User: The target is a 4'-phosphopantetheinyl transferase domain-containing protein from Saccharomycetales.

Target sequence: MTNHIILGIGTDLIRLSRFTKIIQKNGLSSNYISKFSKRILNEKFELIKFDNFKQKNDINMCSKILTSSWSSKEALFKTLDLKDQKLFNFNQWYKINDINGKPIINNLDYIQSYPNEQFLLTLSDDGDYLTSIVLRIKKV

Starting minibinder: NKRELLSEVRRSLSEAADDPDNLFAILDAFDVYKEYAELTEGDAAAARAFHRFTSFYFRLISARLDGDDSDDLIAEMRDIVDES

A model of the two together, with the target as the first chain:
């Protein structure tokens, strides 16, 4: 029997329309959106997908990627110990879905340093609101 | 050096105050503040300041995304920097 302990919990609540507004104000192909997406999204696991939808001019999907990534990472940040919060950058973490559509949040460098920890993520939306919940757990 | 990092945080907060559409100034202020905070290991007052600054930072981003007034949040963050 494997036991886990909870090391932290974090939540975030955000409006989906806010990232849509930023995209619409600046233009999806603008330098502003290019720089912002690179600052927030992980290069390997998130940015390629975002850029593919950008090429298709799919504002809704681009907005959804930014919103869910930002919200899950803010919730994730709240689970970290002070030492790791001081090292946090948004684009070091990635939010993806597995083959069954289950959301995953992780950071390859973090798990190398803490191989017995893992993060559980769930998201929910209703109307204009999206919420994220992250649990940080440790295998004992 | 701590003093130079705090000066850069002040500059970034001023840039954020001057341009409500400049989200990068807010992100930069926090990145530099985290660099400062790394130099304060073991200092309990600095740890409390970090938690306060972080709380205001998330509220500031949220206010800017909503298009809400954020002058008081920037002022609180300046006070934390000035008290450091």
């Amino acid at each position: 029997m494997t036991n886990h302990i909870i090391l932290g919990i974090g939540t975030d609540l955000i409006r989906l329309s806010r990232f849509t507004k930023i995209i619409q104000k600046n233009g999806l192909s603008s330098n502003y959106i290019s720089k912002f997406s690179k600052r927030i999204l992980n290069e390997k696991f998130e940015l390629i997908k975002f850029d593919n939808f950008k090429q298709k001019n799919d504002i809704n999907m681009c907005s959804k990627i930014l919103t869910s990534s930002w919200s899950s990472k803010e919730a994730l940040f709240k689970t970290l110990d002070l030492k790791d919060q001081k090292l946090f950058n948004f684009n070091q973490w990635y939010k993806i879905n597995d083959i069954n559509g289950k959301p995953i949040i992780n950071n390859l460098d973090y798990i190398q340093s803490y191989p017995n920890e893992q993060f559980l993520l769930t998201l929910s939306d209703d109307g204009d609101y999206l919420t994220s919940i992250v649990l940080r757990i440790k295998k004992v | 050096n701590k003093r130079e990092l705090l000066s850069e945080v002040r500059r970034s907060l001023s840039e954020a105050a001057d341009d409500p559409d400049n989200l990068f100034a807010i992100l930069d202020a926090f990145d530099v503040y985290k660099e400062y905070a790394e130099l304060t290991e073991g200092d309990a007052a600095a740890a409390r300041a970090f938690h306060r600054f972080t709380s205001f930072y998330f509220r500031l981003i949220s206010a800017r995304l909503d298009g809400d007034d954020s002058d008081d949040l920037i002022a609180e963050m300046r006070d934390i920097v000035d008290e450091s």

Model: All structures and outcomes here are computed predictions, with no experiment to confirm them.

User: The first trial changes the binder's phenylalanine 50 to methionine. What happens?

Model: Phe50, on helix 3, rests against the target's Leu82, Gln85 and Lys86. The mutant scores far below the starting design, which remains the reference. Methionine keeps only Lys86, and several contacts elsewhere shift. A thin, flexible chain probably cannot cover this patch as the ring does.

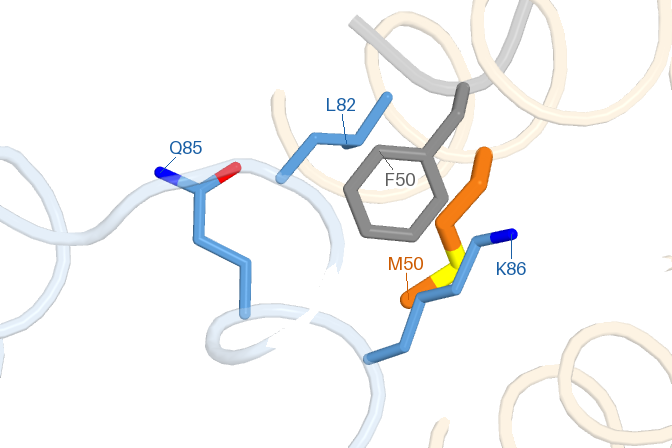
Phenylalanine 50 to methionine, with the old side chain in gray, the new one in orange, and target Leu82, Gln85 and Lys86 in blue. Each close-up shows one of several predicted models, with close polar atoms joined by dashes; the description keeps to bonds found in a majority of the models.

User: What about isoleucine 61 to methionine, on the same helix?

Model: Ile61 lies against the target's Trp70. Predicted affinity is about unchanged, so the reference stays. Methionine meets the same tryptophan, suggesting that either hydrophobic shape serves here.

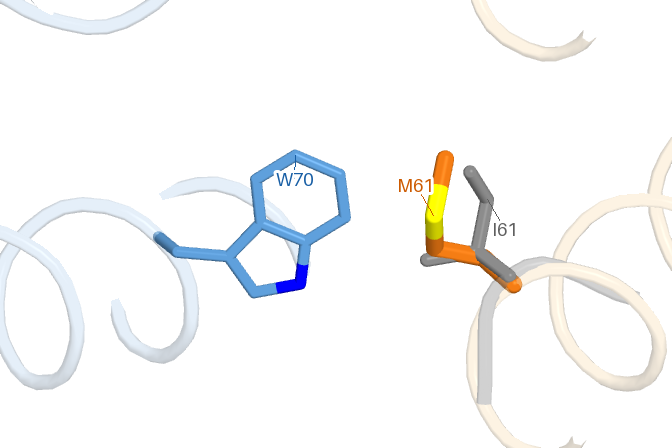
Isoleucine 61 to methionine, beside target Trp70.

User: How does phenylalanine 24 to lysine fare?

Model: Phe24, on helix 2, sits among the target's Tyr32, Lys35 and Phe36. Predicted affinity falls sharply, and the model cannot place the mutant with confidence. Its contacts are therefore unknown, but trading an aromatic ring for a positive charge would plausibly spoil the packing and repel Lys35.

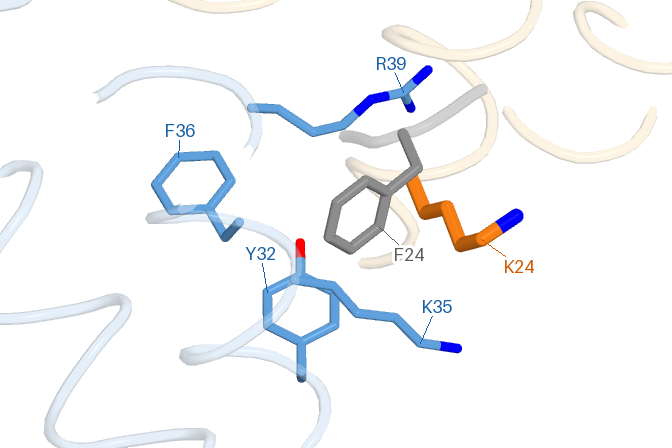
Phenylalanine 24 to lysine, with target Tyr32, Lys35, Phe36 and Arg39.

User: And threonine 40 to tyrosine?

Model: Thr40, in a binder loop, only grazes the target's Lys86. By the model, this mutant is much less likely to bind. Tyrosine makes the same faint contact, so the contacts do not explain the drop.

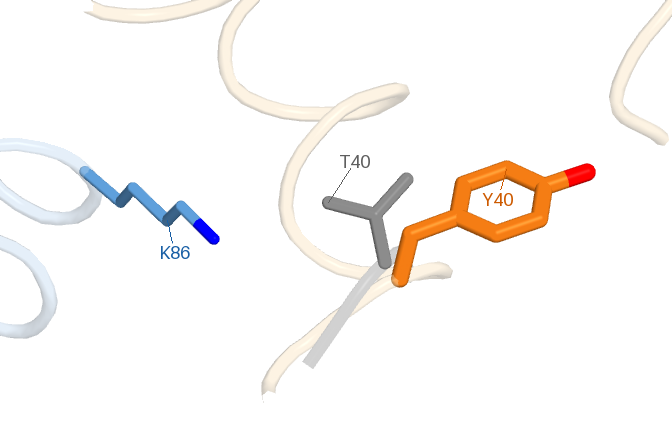
Threonine 40 to tyrosine, near target Lys86.

User: What comes of glutamate 38 to leucine?

Model: Glu38, on helix 2, just brushes the target's Lys86 and Leu87. The mutation is predicted to boost binding, and this design becomes the reference. Leucine settles against both residues, probably because a nonpolar side chain suits Leu87 and the hydrocarbon stem of Lys86. A lysine can offer a packing surface as well as a charge.

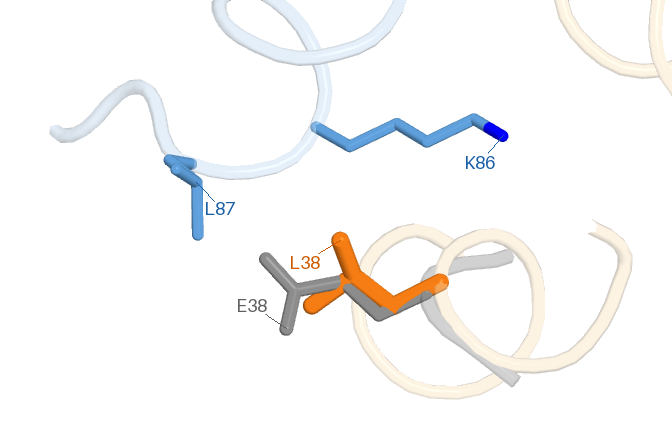
Glutamate 38 to leucine, with target Lys86 and Leu87.

User: Next door, what does alanine 37 to tryptophan do?

Model: Ala37 nestles against the target's Lys86 and hydrogen-bonds to it through the backbone. The mutant scores far below the reference. Tryptophan reaches the target's Leu82 as well as Lys86, but the hydrogen bond is gone. Its bulk may prevent the close approach that alanine allows.

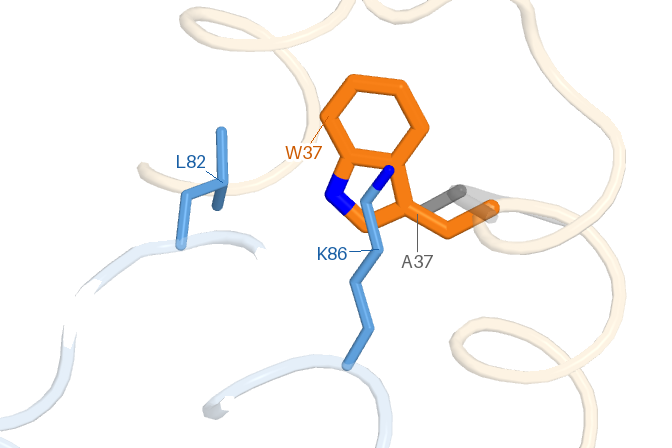
Alanine 37 to tryptophan, with target Leu82 and Lys86.

User: How about leucine 23 to phenylalanine?

Model: In the reference, Leu23 on helix 2 contacts the target's Phe36. Predicted affinity falls. The ring keeps Phe36 and adds the target's Ile22, so the contacts alone do not account for the loss. It may fit the space less comfortably than leucine.

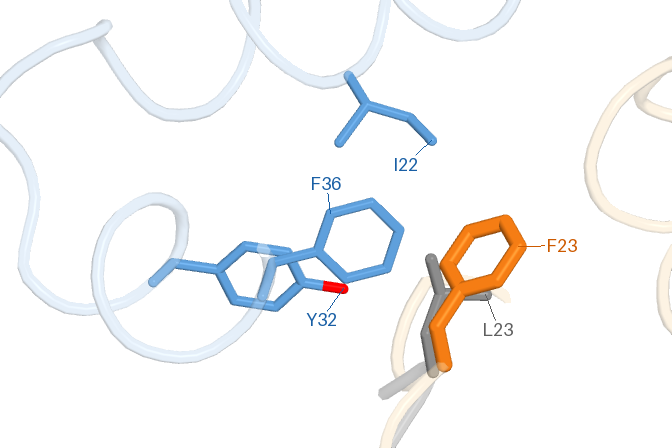
Leucine 23 to phenylalanine, with target Ile22, Tyr32 and Phe36.

User: What follows from phenylalanine 30 to valine?

Model: Phe30, on helix 2, leans on the target's Phe77. This mutation is predicted to diminish binding greatly. Valine makes no lasting contact with the target, and is probably too short to replace the packing between rings.

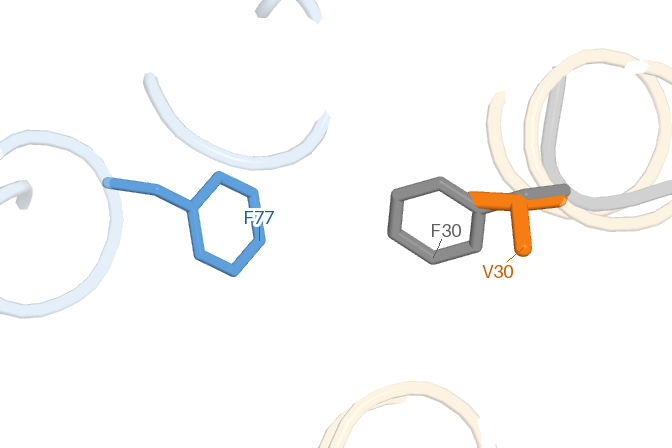
Phenylalanine 30 to valine, near target Phe77.

User: And aspartate 31 to leucine?

Model: Asp31, also on helix 2, forms a salt bridge with the target's Arg39. Predicted affinity falls steeply. Leucine merely skims the target's Asn89, and Arg39 loses both that bridge and its hydrogen bond to the backbone of binder Leu27. The arginine appears to need a charged partner here, which leucine cannot supply.

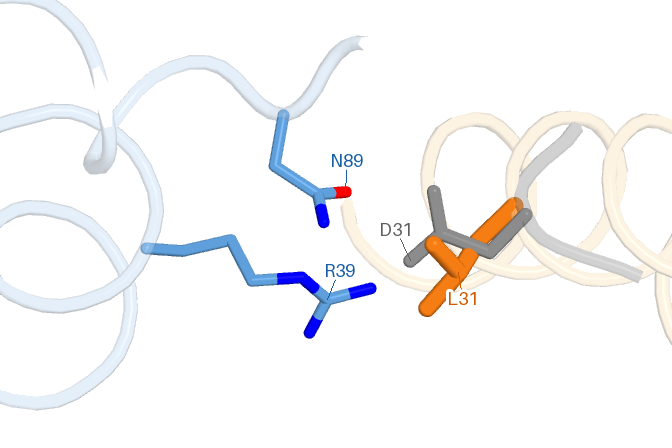
Aspartate 31 to leucine, with target Arg39 and Asn89.

User: What does the model make of serine 62 to alanine?

Model: Ser62, on helix 3, hydrogen-bonds to the target's Arg18. The mutant scores above the reference and replaces it, carrying Leu38 along. Alanine has only slight contact with Arg18, but binder Phe58 now also meets the target's Trp70. Alanine favors helices more than serine does, so a steadier or better seated helix may outweigh the lost bond.

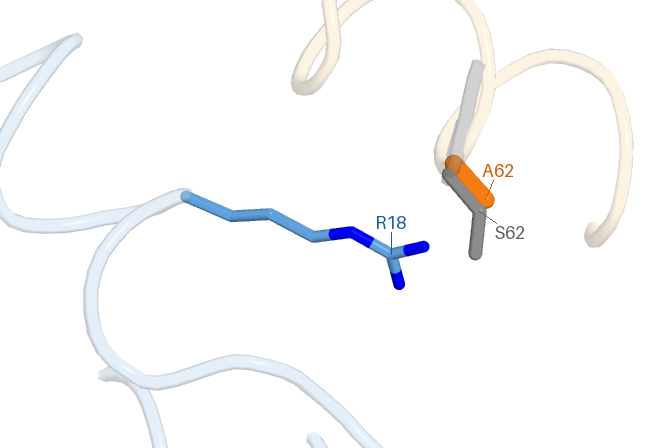
Serine 62 to alanine, beside target Arg18.

User: On helix 1, what about serine 12 to histidine?

Model: Ser12 has no persistent contact with the target. The design scores about level with the reference and is not kept. Histidine finds no partner either, probably because the position lies outside the interface.

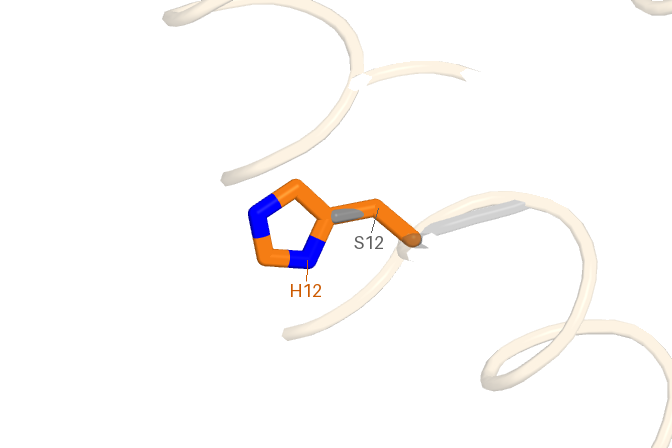
Serine 12 to histidine, with no target residue close enough to draw.

User: How does aspartate 66 to lysine turn out?

Model: Asp66, on helix 3, forms salt bridges with the target's Arg15 and Arg18 and lies against the latter. The mutant is far less likely to bind, by the model. Lysine loses the bridges and hardly reaches Arg18, as expected if the arginines repel its positive charge.

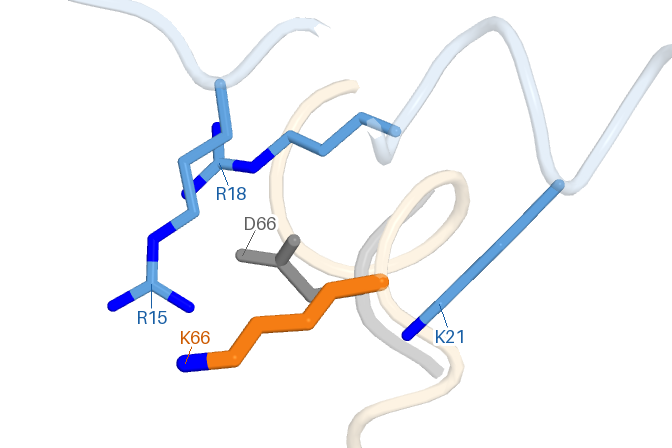
Aspartate 66 to lysine, with target Arg15, Arg18 and Lys21.

User: And asparagine 1 to glycine?

Model: Asn1, at the binder's amino terminus, does not engage the target. Predicted affinity hardly moves, and the reference stands. Glycine is equally uninvolved, which probably explains the result.

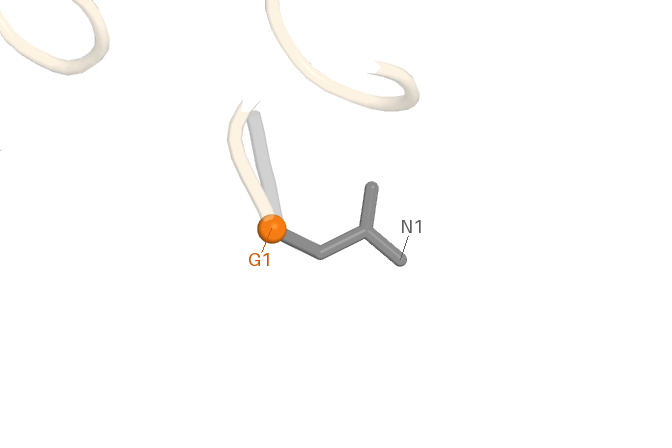
Asparagine 1 to glycine, with no target residue nearby.

User: What happens with valine 32 to threonine?

Model: Val32 is on helix 2 but has no regular partner on the target. The two designs score about alike, so valine stays. Threonine gains no contact, suggesting that even an interface helix can accept a polar group where it does not meet the target.

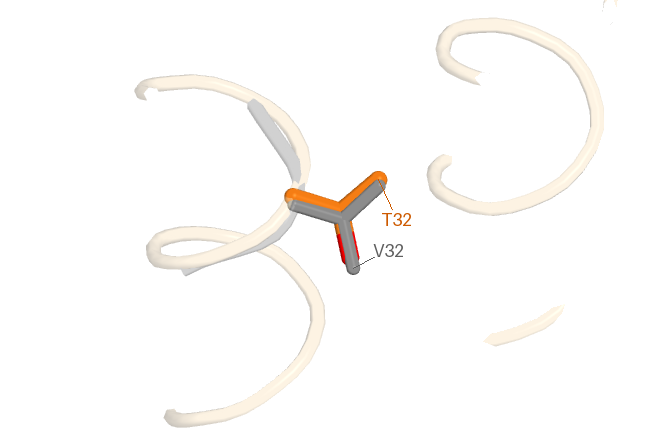
Valine 32 to threonine, with no target residue in range.

User: What about histidine 51 to asparagine?

Model: His51, on helix 3, makes no sustained target contact. By the model, the mutant is about as likely to bind, and it is not carried forward. Asparagine grazes the target's Leu82 and Gln85, apparently too lightly to matter.

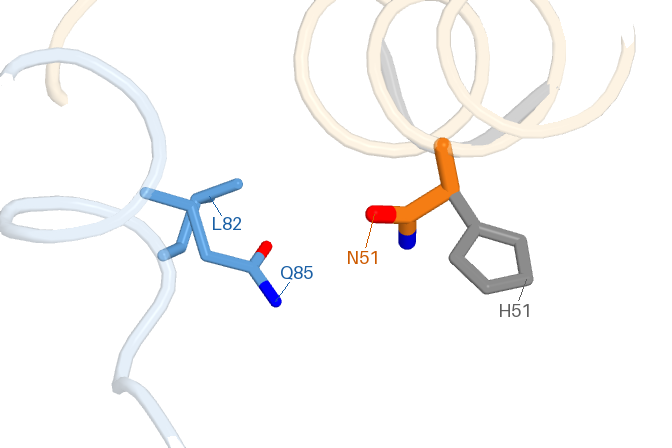
Histidine 51 to asparagine, near target Leu82 and Gln85.

User: How does glycine 42 to glutamate compare?

Model: Gly42 sits in a loop without a consistent target contact. Predicted affinity stays about the same, and the reference is retained. Glutamate does form a salt bridge with the target's Lys86, but the cost of shedding water and ordering a flexible side chain may cancel the gain.

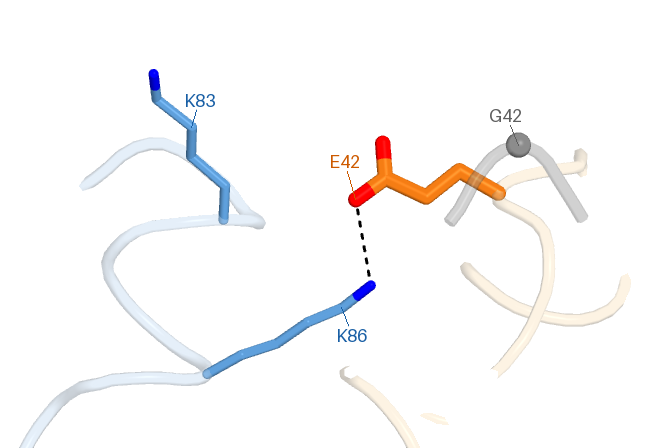
Glycine 42 to glutamate, with target Lys83 and Lys86.

User: In the same loop, what of glutamate 41 to proline?

Model: Glu41 has no firm contact with the target. The mutation is predicted to leave binding much as it is, and is set aside. Proline adds no contact, and the loop seems to tolerate its more rigid backbone.

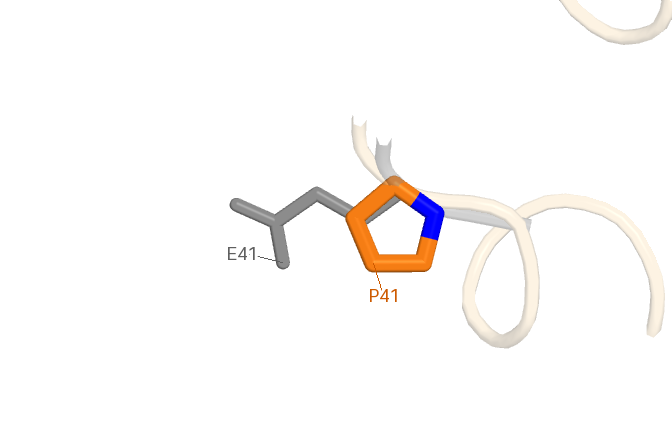
Glutamate 41 to proline, with no target residue near enough to show.

User: What does leucine 27 to phenylalanine do?

Model: Leu27, on helix 2, fits against the target's Phe36, Arg39 and Trp70, with a backbone hydrogen bond to Arg39. The mutant scores on a par with the reference, which stays. Phenylalanine keeps the packing but loses the bond, and binder Phe30 parts from target Phe77. Meanwhile, binder Phe24 gains target Arg39 and binder Phe58 gains target Phe90, so the changes may offset one another.

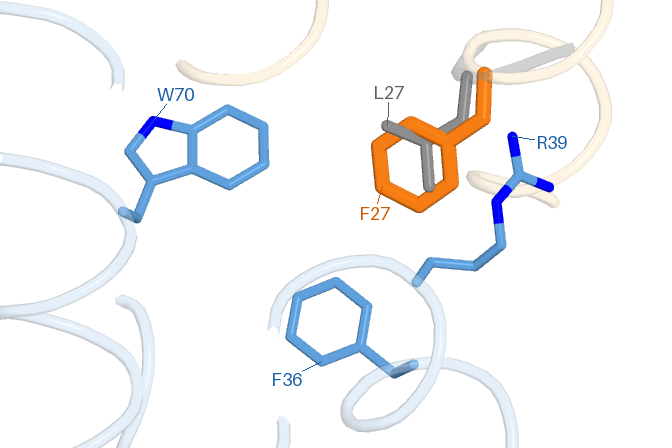
Leucine 27 to phenylalanine, with target Phe36, Arg39 and Trp70.

User: And alanine 37 to threonine?

Model: Ala37 still holds the target's Lys86 through packing and a backbone hydrogen bond. Predicted affinity falls, so alanine remains. Threonine preserves both interactions, though binder Leu27 loses touch with target Phe36. Since tryptophan also scores below alanine here, the position probably prefers a small side chain, and threonine's branching may also suit the helix poorly.

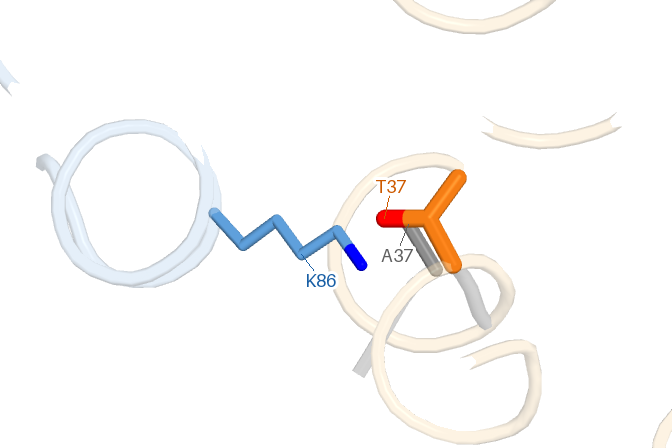
Alanine 37 to threonine, beside target Lys86.

User: Which design comes out best overall?

Model: The one combining glutamate 38 to leucine with serine 62 to alanine. It scores far above the starting design, and its interface is predicted with confidence.

Final sequence: NKRELLSEVRRSLSEAADDPDNLFAILDAFDVYKEYALLTEGDAAAARAFHRFTSFYFRLIAARLDGDDSDDLIAEMRDIVDES

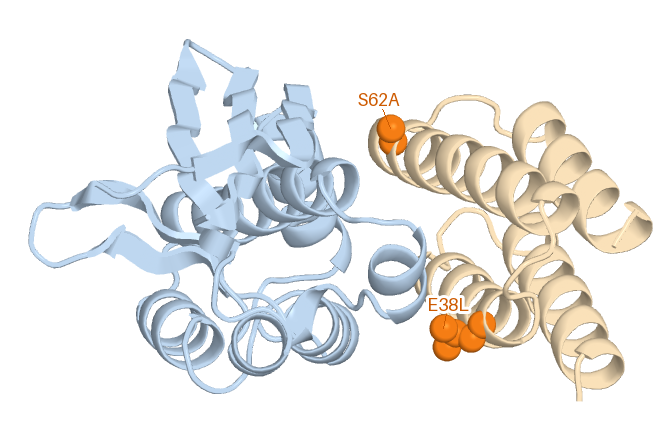
The final complex, with the target in pale blue, the binder in pale orange, and the mutated side chains Leu38 and Ala62 as orange spheres.

User: What does this target want from a binder?

Model: The predictions favor a hydrophobic face on binder helices 2 and 3. Aromatic rings suit position 24, against the target's Tyr32 and Phe36, position 30, against its Phe77, and position 50, against its Leu82, Gln85 and Lys86. Binder Leu23, Leu27 and Ile61 fill in around the target's Phe36 and Trp70. Position 27 accepts phenylalanine and 61 accepts methionine, while 23 prefers leucine to phenylalanine. Binder Thr54, Phe58 and Leu65 extend this face, though no trial tests them.

They also favor acidic side chains opposite the target's arginines: Asp31 for Arg39, and Asp66 for Arg15 and Arg18. Binder Asp21, Asp28 and Lys34 add polar contacts whose worth is untested. Around the target's Lys86 and Leu87, close packing is preferred, with a small alanine at binder position 37 and a nonpolar leucine at 38. At 62, alanine is favored over serine despite the hydrogen bond it gives up.

The predictions argue against trading the binder's rings at 24, 30 and 50 for smaller or charged side chains, removing or reversing the charges at 31 and 66, enlarging 37, or placing tyrosine at 40. Mutations at positions without target contact make little predicted difference, and an added contact does not by itself raise predicted affinity.